# Reading the FliL interface through Gln71 and its neighbours

Gln71 is the most distinctive residue of this site: a polar side chain on a target helix, ringed by heavy-chain residues. The target is FliL, a flagellar protein from Bartonella, and the sequence here may be one domain of it.

Target: MILKKPVAKTSASLIMSDSRMIILPPILTNIMVSEETWIRMEVALVVKSSENISPDMAADISNDFLSFLHQMTIEQVKGPSGLMNLRADLFDSAKIRSNNKISNILISSVVIEQ

The binder is an antibody Fv, numbered sequentially along each chain.

Starting design: VH: QVQLVQSGAEVKKPGSSVKVSCKASGGSFSNNLISWVRQAPGQGLEWMGWINPSVGRTNYAQKFQGRVIITADESSNTAYMELNSLKSEDTAVYYCAKAESSGGGGGYPLLDNYLDIWGQGTMVTVSS VL: DIVLTQTPLSLPVSLGDQASISCRSSQSLLSSFGSSRLHWYLQKPGQSPKLLIYKASDRASGVPDRFSGSGSGTDFTLKISRVEAEDLGVYFCSQFFSFMGATFGAGTKLELK

In silico complex, binder last:
Amino acid sequence: MILKKPVAKTSASLIMSDSRMIILPPILTNIMVSEETWIRMEVALVVKSSENISPDMAADISNDFLSFLHQMTIEQVKGPSGLMNLRADLFDSAKIRSNNKISNILISSVVIEQ
Amino acid sequence: QVQLVQSGAEVKKPGSSVKVSCKASGGSFSNNLISWVRQAPGQGLEWMGWINPSVGRTNYAQKFQGRVIITADESSNTAYMELNSLKSEDTAVYYCAKAESSGGGGGYPLLDNYLDIWGQGTMVTVSS
Amino acid sequence: DIVLTQTPLSLPVSLGDQASISCRSSQSLLSSFGSSRLHWYLQKPGQSPKLLIYKASDRASGVPDRFSGSGSGTDFTLKISRVEAEDLGVYFCSQFFSFMGATFGAGTKLELK
């Protein structure tokens, strides 16, 4: 009796082979018109392994994120879904700018200081 | 309801500049983007740029980068569009319009907008 | 760059006809929140454009229910169930994702035969 071993599905291999991360420089700005309130965000772009994002495209996405944060209010982040909505909007921005080459964004840190 | 009232028609020579004003009446700009859109005679609509009056940040269409300056004065509820180095091709009606958020999940006015309220338009004629 | 292609560019009608205008986007306008970022404007002769439809299918305040928008992603349609004289003019589809700037289709002129 011969037991046929299934071919192992490599979850880690699938993740590594199908996507790459581009770590953006930290994004730091005052929020709205407040000189005393500022935000620092650390974020990475997840790119499909078959795609490439040029340094210029990454810079454009960083500038879009900077512009977004600069023009938001603290109240927009404080709501029960505030950070989830922020992530979704930034992801849509990266998707549109990159012509759908970004499959995800990963926000590792958001710090607001008054 | 807010209305946008623009300055009057202008006739300009090539190489000169024009500055069109757009005043909010019956309210203020709020935290909304103000866009400038032009329409040459018999042509379609062409977006020129926007300003966020709350923070003074602007975004210009590539075609106008370097020639257009959009500003706002919150104390007077007035936005301005200045177009430099005028050519005959710049003959058009210039509109200001207030963007409104279309209310995507986040509801942030910066991302997904539509132009809700339009000014009456300002005819700018560039001729020698 | 987001390109909007309208068809037809001219649409002759008789009053009471149904009219249909198409707009195709070069990339998907579907948001992560499930709405489509496409809007419709009407410019009557000698007037500023006015908002008709936003988010593909939502009628602006005061717009009669004979106007309906449909579609998702890249293909969108504006329908007028029974054309009235006040509906004549140029219809523009548009997107306005702020960091890319606003884009307009070339326009569709709705006019009497």

Every structure here is computed, and each reported effect rests on how a prediction model scores the interface, not on a measurement.

At the start, heavy-chain Trp50, Asn52, Val55, Arg57 and Leu110 surround Gln71. Heavy-chain Tyr108 and Leu111 reach Phe68, and the light chain covers Asp92, Ile96 and Arg97. Each trial below alters the best design so far, the parent.

## Asp89, Asp92 and Ile96, facing the light chain

What follows from leucine in place of heavy-chain Pro109 (CDR-H3), arginine in place of light-chain Phe33 (CDR-L1) and threonine in place of light-chain Met100 (CDR-L3)? Pro109 only grazes Gln76, Phe33 lies against Ala88 and Asp89, and Met100 covers Ile96 and Arg97.

The result is a predicted gain, and the triple mutant becomes the parent. Arg33 forms a salt bridge with Asp89, and its side chain hydrogen-bonds to the backbone of Asn85. Leu109 and Thr100 make only slight contacts. Opposite charges plausibly help at Asp89, but three mutations arrive together and none can be credited alone.

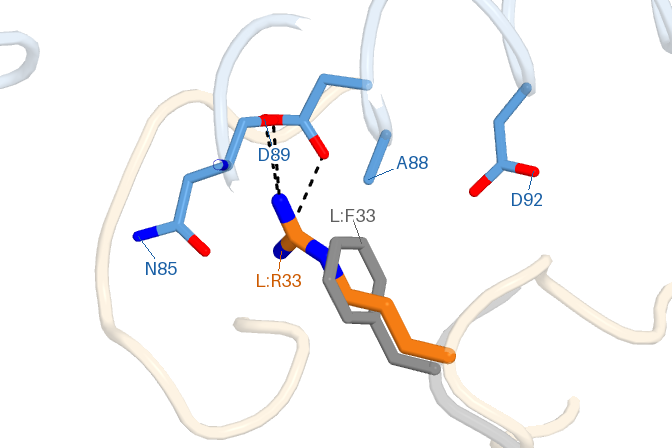
Light-chain arginine in place of Phe33, with the old side chain gray, the new one orange, and target residues Asn85, Ala88, Asp89 and Asp92 blue. Dashes in these pictures mark polar contacts in a single prediction; some don't hold up in repeat predictions, and the text doesn't count them.

Next, take tyrosine in place of heavy-chain Asn31 (CDR-H1) and tryptophan in place of light-chain Phe97 (CDR-L3). Asn31 brushes Met32, while Phe97 rests against Ser93 and Ile96. Does a larger aromatic at each place help?

The double mutant is expected to be a weaker binder, so the parent stays. Tyr31 still only brushes Met32. Trp97 keeps both of its neighbours and adds Asp92, yet heavy-chain Leu111 loses Asp92 and Ser93. That loss may matter, though the contacts do not settle it.

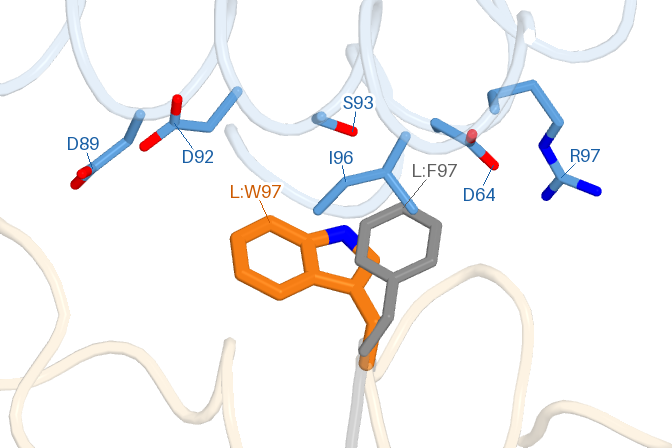
Light-chain tryptophan in place of Phe97, shown with target residues Asp64, Asp89, Asp92, Ser93, Ile96 and Arg97.

## Met32, His70 and Gln71, under CDR-H1 and CDR-H2

Heavy-chain Val55 (CDR-H2) touches Met32 and His70. Heavy-chain Asp112 (CDR-H3) has no steady target contact, and light-chain Ser31 (CDR-L1) makes slight contact with Asp92. How does the parent respond to leucine in place of Val55, serine in place of Asp112 and aspartate in place of Ser31?

The modelled interface deteriorates, and the parent is kept. Leu55 holds His70 but not Met32, Ser112 still touches nothing steadily, and Asp31 sits against Asp92, a like charge. Heavy-chain Asn52 also loses its hydrogen bond to Gln71. That lost polar partner is a plausible cost, but the three mutations are not separated.

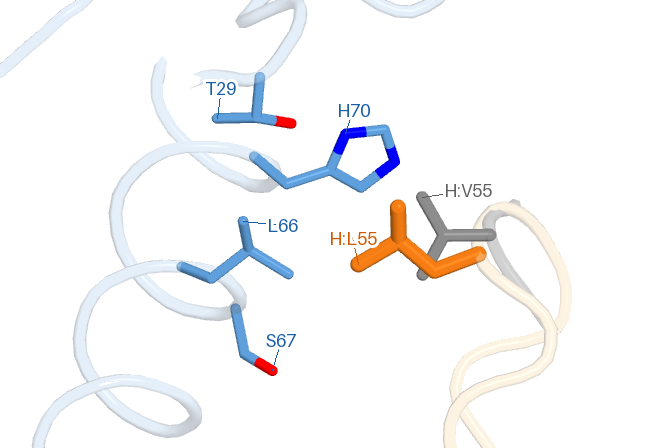
Heavy-chain leucine in place of Val55, with the old binder laid onto the new pose, beside target residues Thr29, Leu66, Ser67 and His70.

Can this region take arginine in place of heavy-chain Leu33 (CDR-H1) together with tyrosine in place of heavy-chain Ser54 (CDR-H2)? Leu33 has a light touch on Gln71, and Ser54 has one on Met32 and Val33.

Predicted affinity decreases sharply, and the parent is unchanged. The model no longer places the binder with confidence, so new contacts cannot be read. Both replacements are much larger than the originals, and crowding is a reasonable suspicion.

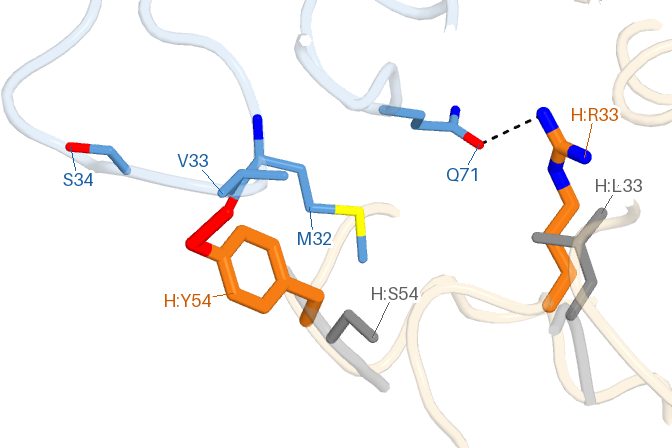
Heavy-chain tyrosine in place of Ser54 and arginine in place of Leu33, near target residues Met32, Val33, Ser34 and Gln71.

## Phe68 and Gln76, facing CDR-H3, with the light chain alongside

Consider tyrosine in place of heavy-chain Arg57 (CDR-H2), lysine in place of heavy-chain Tyr108 and asparagine in place of heavy-chain Leu111 (both CDR-H3). Arg57 hydrogen-bonds to His70 and lies along Ser67 and Gln71. Tyr108 rests on Gln76, and Leu111 meets Phe68, Asp89, Asp92 and Ser93. What becomes of these contacts?

The modelled interaction gets weaker, and the parent stands. Tyr57 now meets Asn63, and Lys108 finds no steady partner. Asn111 keeps Phe68 and Asp89, and its side chain hydrogen-bonds to the backbone of Asp89. The binder also shifts on the target: Asn52 loses Gln71, while light-chain Arg37 gains a salt bridge with Asp92. With so much moving at once, no single cause stands out.

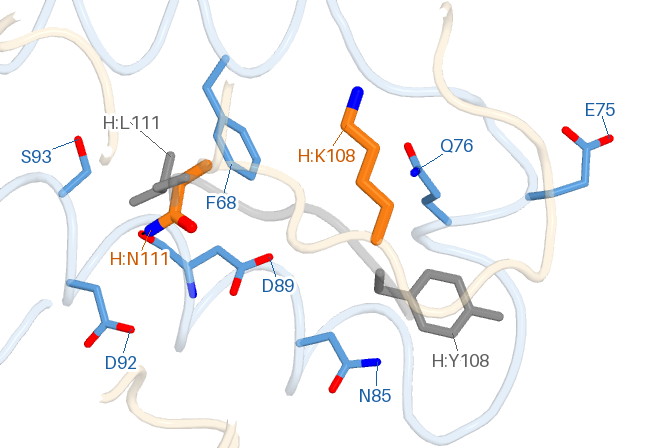
Heavy-chain asparagine in place of Leu111 and lysine in place of Tyr108, with target residues Phe68, Glu75, Gln76, Asn85, Asp89, Asp92 and Ser93.

What if two light-chain residues become small and polar, with asparagine in place of Ser31 and serine in place of Phe97? In the parent, Ser31 has a marginal contact with Asp92, and Phe97 covers Ser93 and Ile96.

This pair brings a predicted loss, and the parent remains. Asn31 is as marginal as Ser31 was. Ser97 retains only a faint contact with Ile96, and light-chain Phe99 no longer reaches Ser67. A small polar side chain probably offers greasy Ile96 too little, though Asn31 came along too.

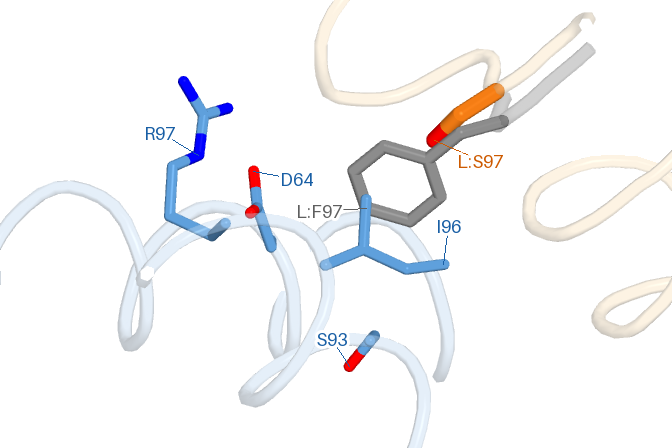
Light-chain serine in place of Phe97, shown with target residues Asp64, Ser93, Ile96 and Arg97.

Now CDR-H3 alone changes: isoleucine in place of heavy-chain Tyr108 and valine in place of heavy-chain Leu109. Tyr108 leans on Gln76, and Leu109 grazes Phe68 and Gln76. Are two branched aliphatic residues an acceptable exchange?

They are expected to make a much weaker binder, so the parent is retained. Ile108 actually gains neighbours, namely Met32, Gln71 and Met72, and its backbone hydrogen-bonds to Gln76. Val109 has no steady contact. The contact list does not explain so large a drop.

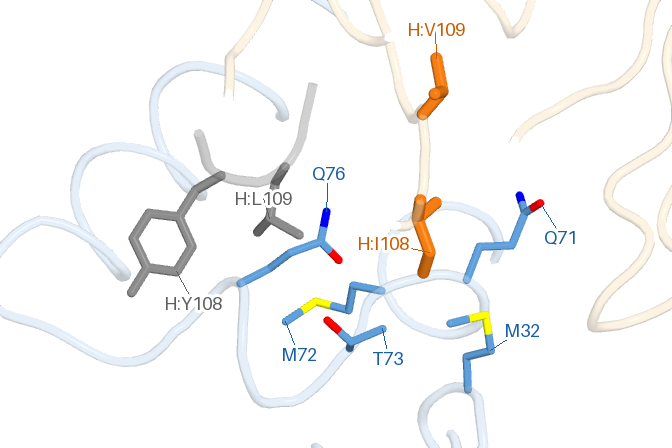
Heavy-chain isoleucine in place of Tyr108 and valine in place of Leu109, with the old binder laid onto the new pose, near target residues Met32, Gln71, Met72, Thr73 and Gln76.

Suppose proline takes the place of heavy-chain Leu109, and glycine that of light-chain Arg33. Leu109 has its slight contacts with Phe68 and Gln76, and Arg33 has its salt bridge with Asp89 and its hydrogen bond to the backbone of Asn85. How much depends on them?

Predicted affinity is about the same, and the parent is not replaced. Gly33 touches nothing steadily and Pro109 only skims Gln76. Meanwhile Tyr108 turns to Phe68 and Met72, with a side-chain hydrogen bond to the backbone of Phe68. Those new contacts may offset the lost salt bridge, which therefore looks useful rather than indispensable.

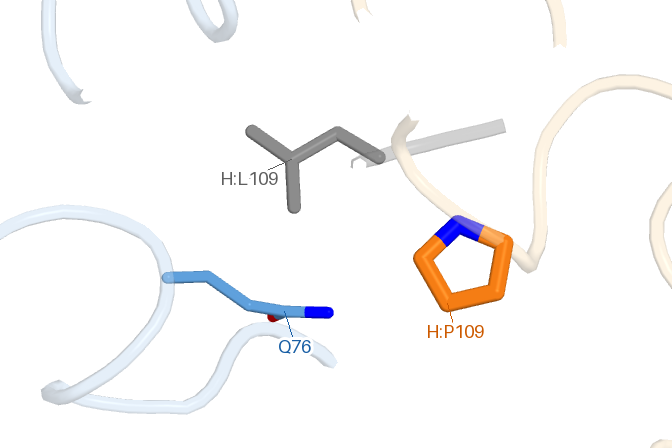
Heavy-chain proline in place of Leu109, with the old binder laid onto the new pose, beside target residue Gln76.

## Ile96 and Arg97, with Val55 and Asp92 nearby

Can the light chain trade charge and aromaticity for aliphatic side chains? The mutations are leucine in place of Arg37 (CDR-L1), alanine in place of Phe97 and isoleucine in place of Thr100 (both CDR-L3). Arg37 lies against Ile96, Phe97 covers Ser93 and Ile96, and Thr100 skims Arg97.

The modelled interface is essentially unchanged, and the parent is kept. Leu37 barely reaches Ile96, and Ala97 still touches it. Ile100 now covers both Ile96 and Arg97, so its hydrophobic surface may make up for what the other two give away.

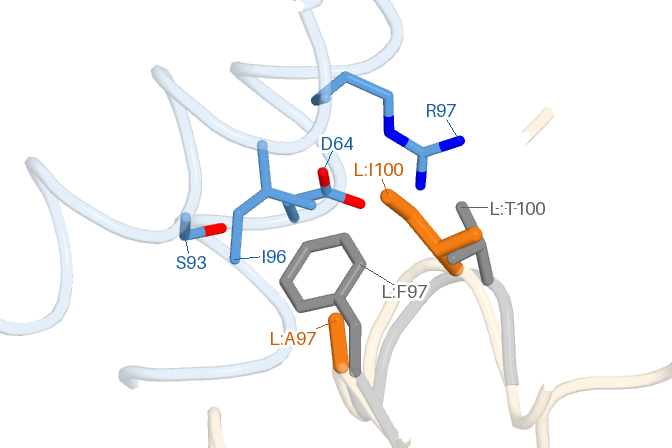
Light-chain alanine in place of Phe97 and isoleucine in place of Thr100, with target residues Asp64, Ser93, Ile96 and Arg97.

Here tyrosine stands in place of heavy-chain Val55, histidine in place of light-chain Ser31 and threonine in place of light-chain Arg33. Val55 touches Met32 and His70, Ser31 slightly touches Asp92, and Arg33 pairs with Asp89. Does the interface hold?

A large predicted loss follows, and the parent stays. The model does not settle on a reliable placement, so contacts offer no explanation. Tyrosine is far bulkier than valine and may not fit, but the three mutations are inseparable.

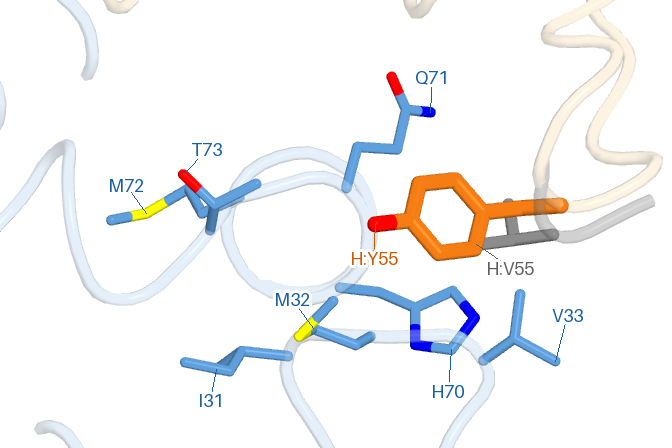
Heavy-chain tyrosine in place of Val55, near target residues Ile31, Met32, Val33, His70, Gln71, Met72 and Thr73.

What does aspartate in place of light-chain Ser31 do when its companion is methionine in place of light-chain Ser98 (CDR-L3)? Ser31 is marginal at Asp92, and Ser98 has no steady contact.

The modelled interaction gets stronger, and this double mutant becomes the new parent. Asp31 again sits near the like charge of Asp92, while Met98 lightly touches Gln71. Elsewhere, Trp50 regains Gln71, and Leu109 gains Asn85 and a backbone hydrogen bond to Gln76. The direct contacts of the two new residues do not account for the gain.

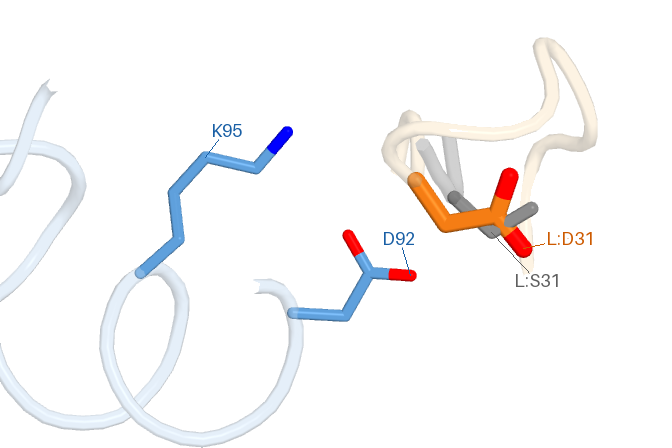
Light-chain aspartate in place of Ser31, with target residues Asp92 and Lys95.

## Phe68, Gln71 and Asn99, across both chains

Try proline in place of heavy-chain Val55 and isoleucine in place of light-chain Phe99 (CDR-L3). Val55 holds Met32 and His70. Phe99 lies on Asp64, Ser67 and Phe68, and its backbone hydrogen-bonds to Arg97. Which of these contacts survive?

Predicted affinity decreases greatly, and the parent remains. Pro55 makes only slight contact with Val33 and His70. Ile99 keeps Asp64 alone, though Met98 now reaches Phe68. Isoleucine lacks the aromatic ring that sat against Phe68, a likely part of the loss.

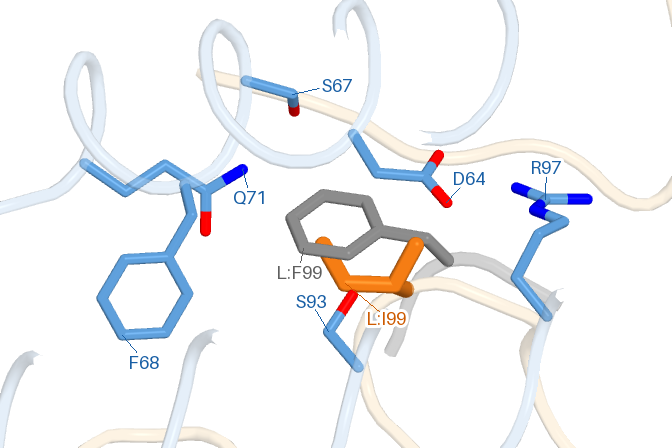
Light-chain isoleucine in place of Phe99, with target residues Asp64, Ser67, Phe68, Gln71, Ser93 and Arg97.

Would three heavy-chain residues be better slightly larger: tyrosine in place of Asn31, leucine in place of Val55 and alanine in place of Gly107 (CDR-H3)? Asn31 skims Gln71 and Thr73, Val55 holds Met32 and His70, and Gly107 skims Asn85.

The trio is expected to be a far weaker binder, and the parent is unchanged. Tyr31 covers Met32, Leu55 meets His70 and Gln71, and Ala107 has no steady contact. Trp50 and Arg57 both lose Gln71, and Arg57 also loses its hydrogen bond to His70. The added bulk may displace these neighbours.

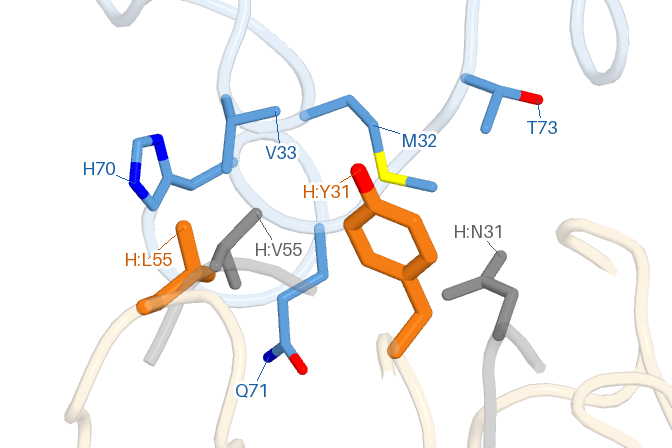
Heavy-chain leucine in place of Val55 and tyrosine in place of Asn31, near target residues Met32, Val33, His70, Gln71 and Thr73.

Finally for Gln71, what if phenylalanine replaces heavy-chain Leu33, isoleucine replaces heavy-chain Asn52 and asparagine replaces light-chain Gln27 (CDR-L1)? Leu33 grazes Gln71, and Asn52 hydrogen-bonds to it. Gln27 touches Asn99, and its side chain hydrogen-bonds to the backbone of Ile96.

The modelled interface deteriorates badly, and the parent stands. Phe33 still grazes Gln71. Ile52 touches Gln71 but cannot hydrogen-bond through its side chain, a probable cost beside so polar a residue. Asn27 keeps its contacts and adds the backbone of Arg97, so nothing visible counts against it.

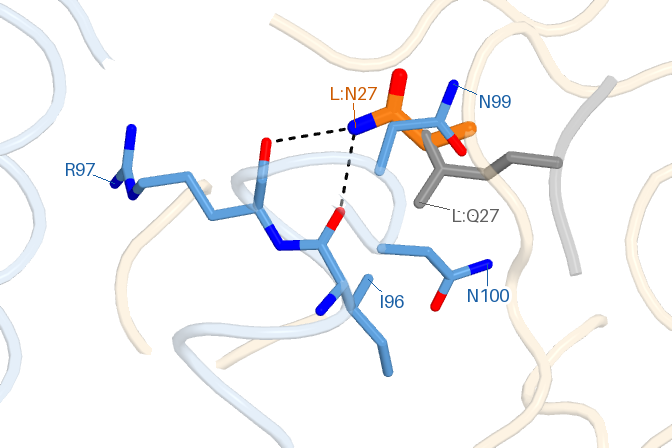
Light-chain asparagine in place of Gln27, with target residues Ile96, Arg97, Asn99 and Asn100.

## The whole interface

The best design carries heavy-chain Leu109 and light-chain Asp31, Arg33, Met98 and Thr100. It is expected to be a much stronger binder than the starting design.

Best design: VH: QVQLVQSGAEVKKPGSSVKVSCKASGGSFSNNLISWVRQAPGQGLEWMGWINPSVGRTNYAQKFQGRVIITADESSNTAYMELNSLKSEDTAVYYCAKAESSGGGGGYLLLDNYLDIWGQGTMVTVSS VL: DIVLTQTPLSLPVSLGDQASISCRSSQSLLDSRGSSRLHWYLQKPGQSPKLLIYKASDRASGVPDRFSGSGSGTDFTLKISRVEAEDLGVYFCSQFFMFTGATFGAGTKLELK

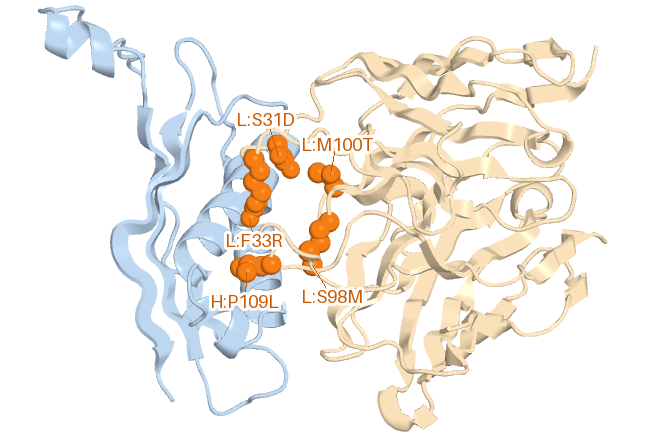
The whole final complex, with the target pale blue, the binder pale orange, and the side chains that differ from the start as orange spheres.

## What this target wants from a binder

Around Gln71, the predictions favor heavy-chain Asn52, which can hydrogen-bond, beside Trp50 and Arg57. They favor a compact valine at heavy-chain 55: leucine, tyrosine and proline all came with losses, though always in company. Larger residues at heavy-chain 33 are best avoided on the same evidence.

In CDR-H3, the predictions favor keeping Tyr108 and Leu111. Leu109 belongs to the best design, yet proline there, alongside another mutation, scored about the same.

On the light chain, Phe99 suits Phe68, and an aromatic or at least hydrophobic residue at 97 suits Ile96; serine looks poor, and tryptophan brought no gain. Arginine at 33 matches acidic Asp89 and Asp92, but is not clearly essential. Aspartate at 31 lost in one combination and won in another, so its value depends on its partners or remains unresolved.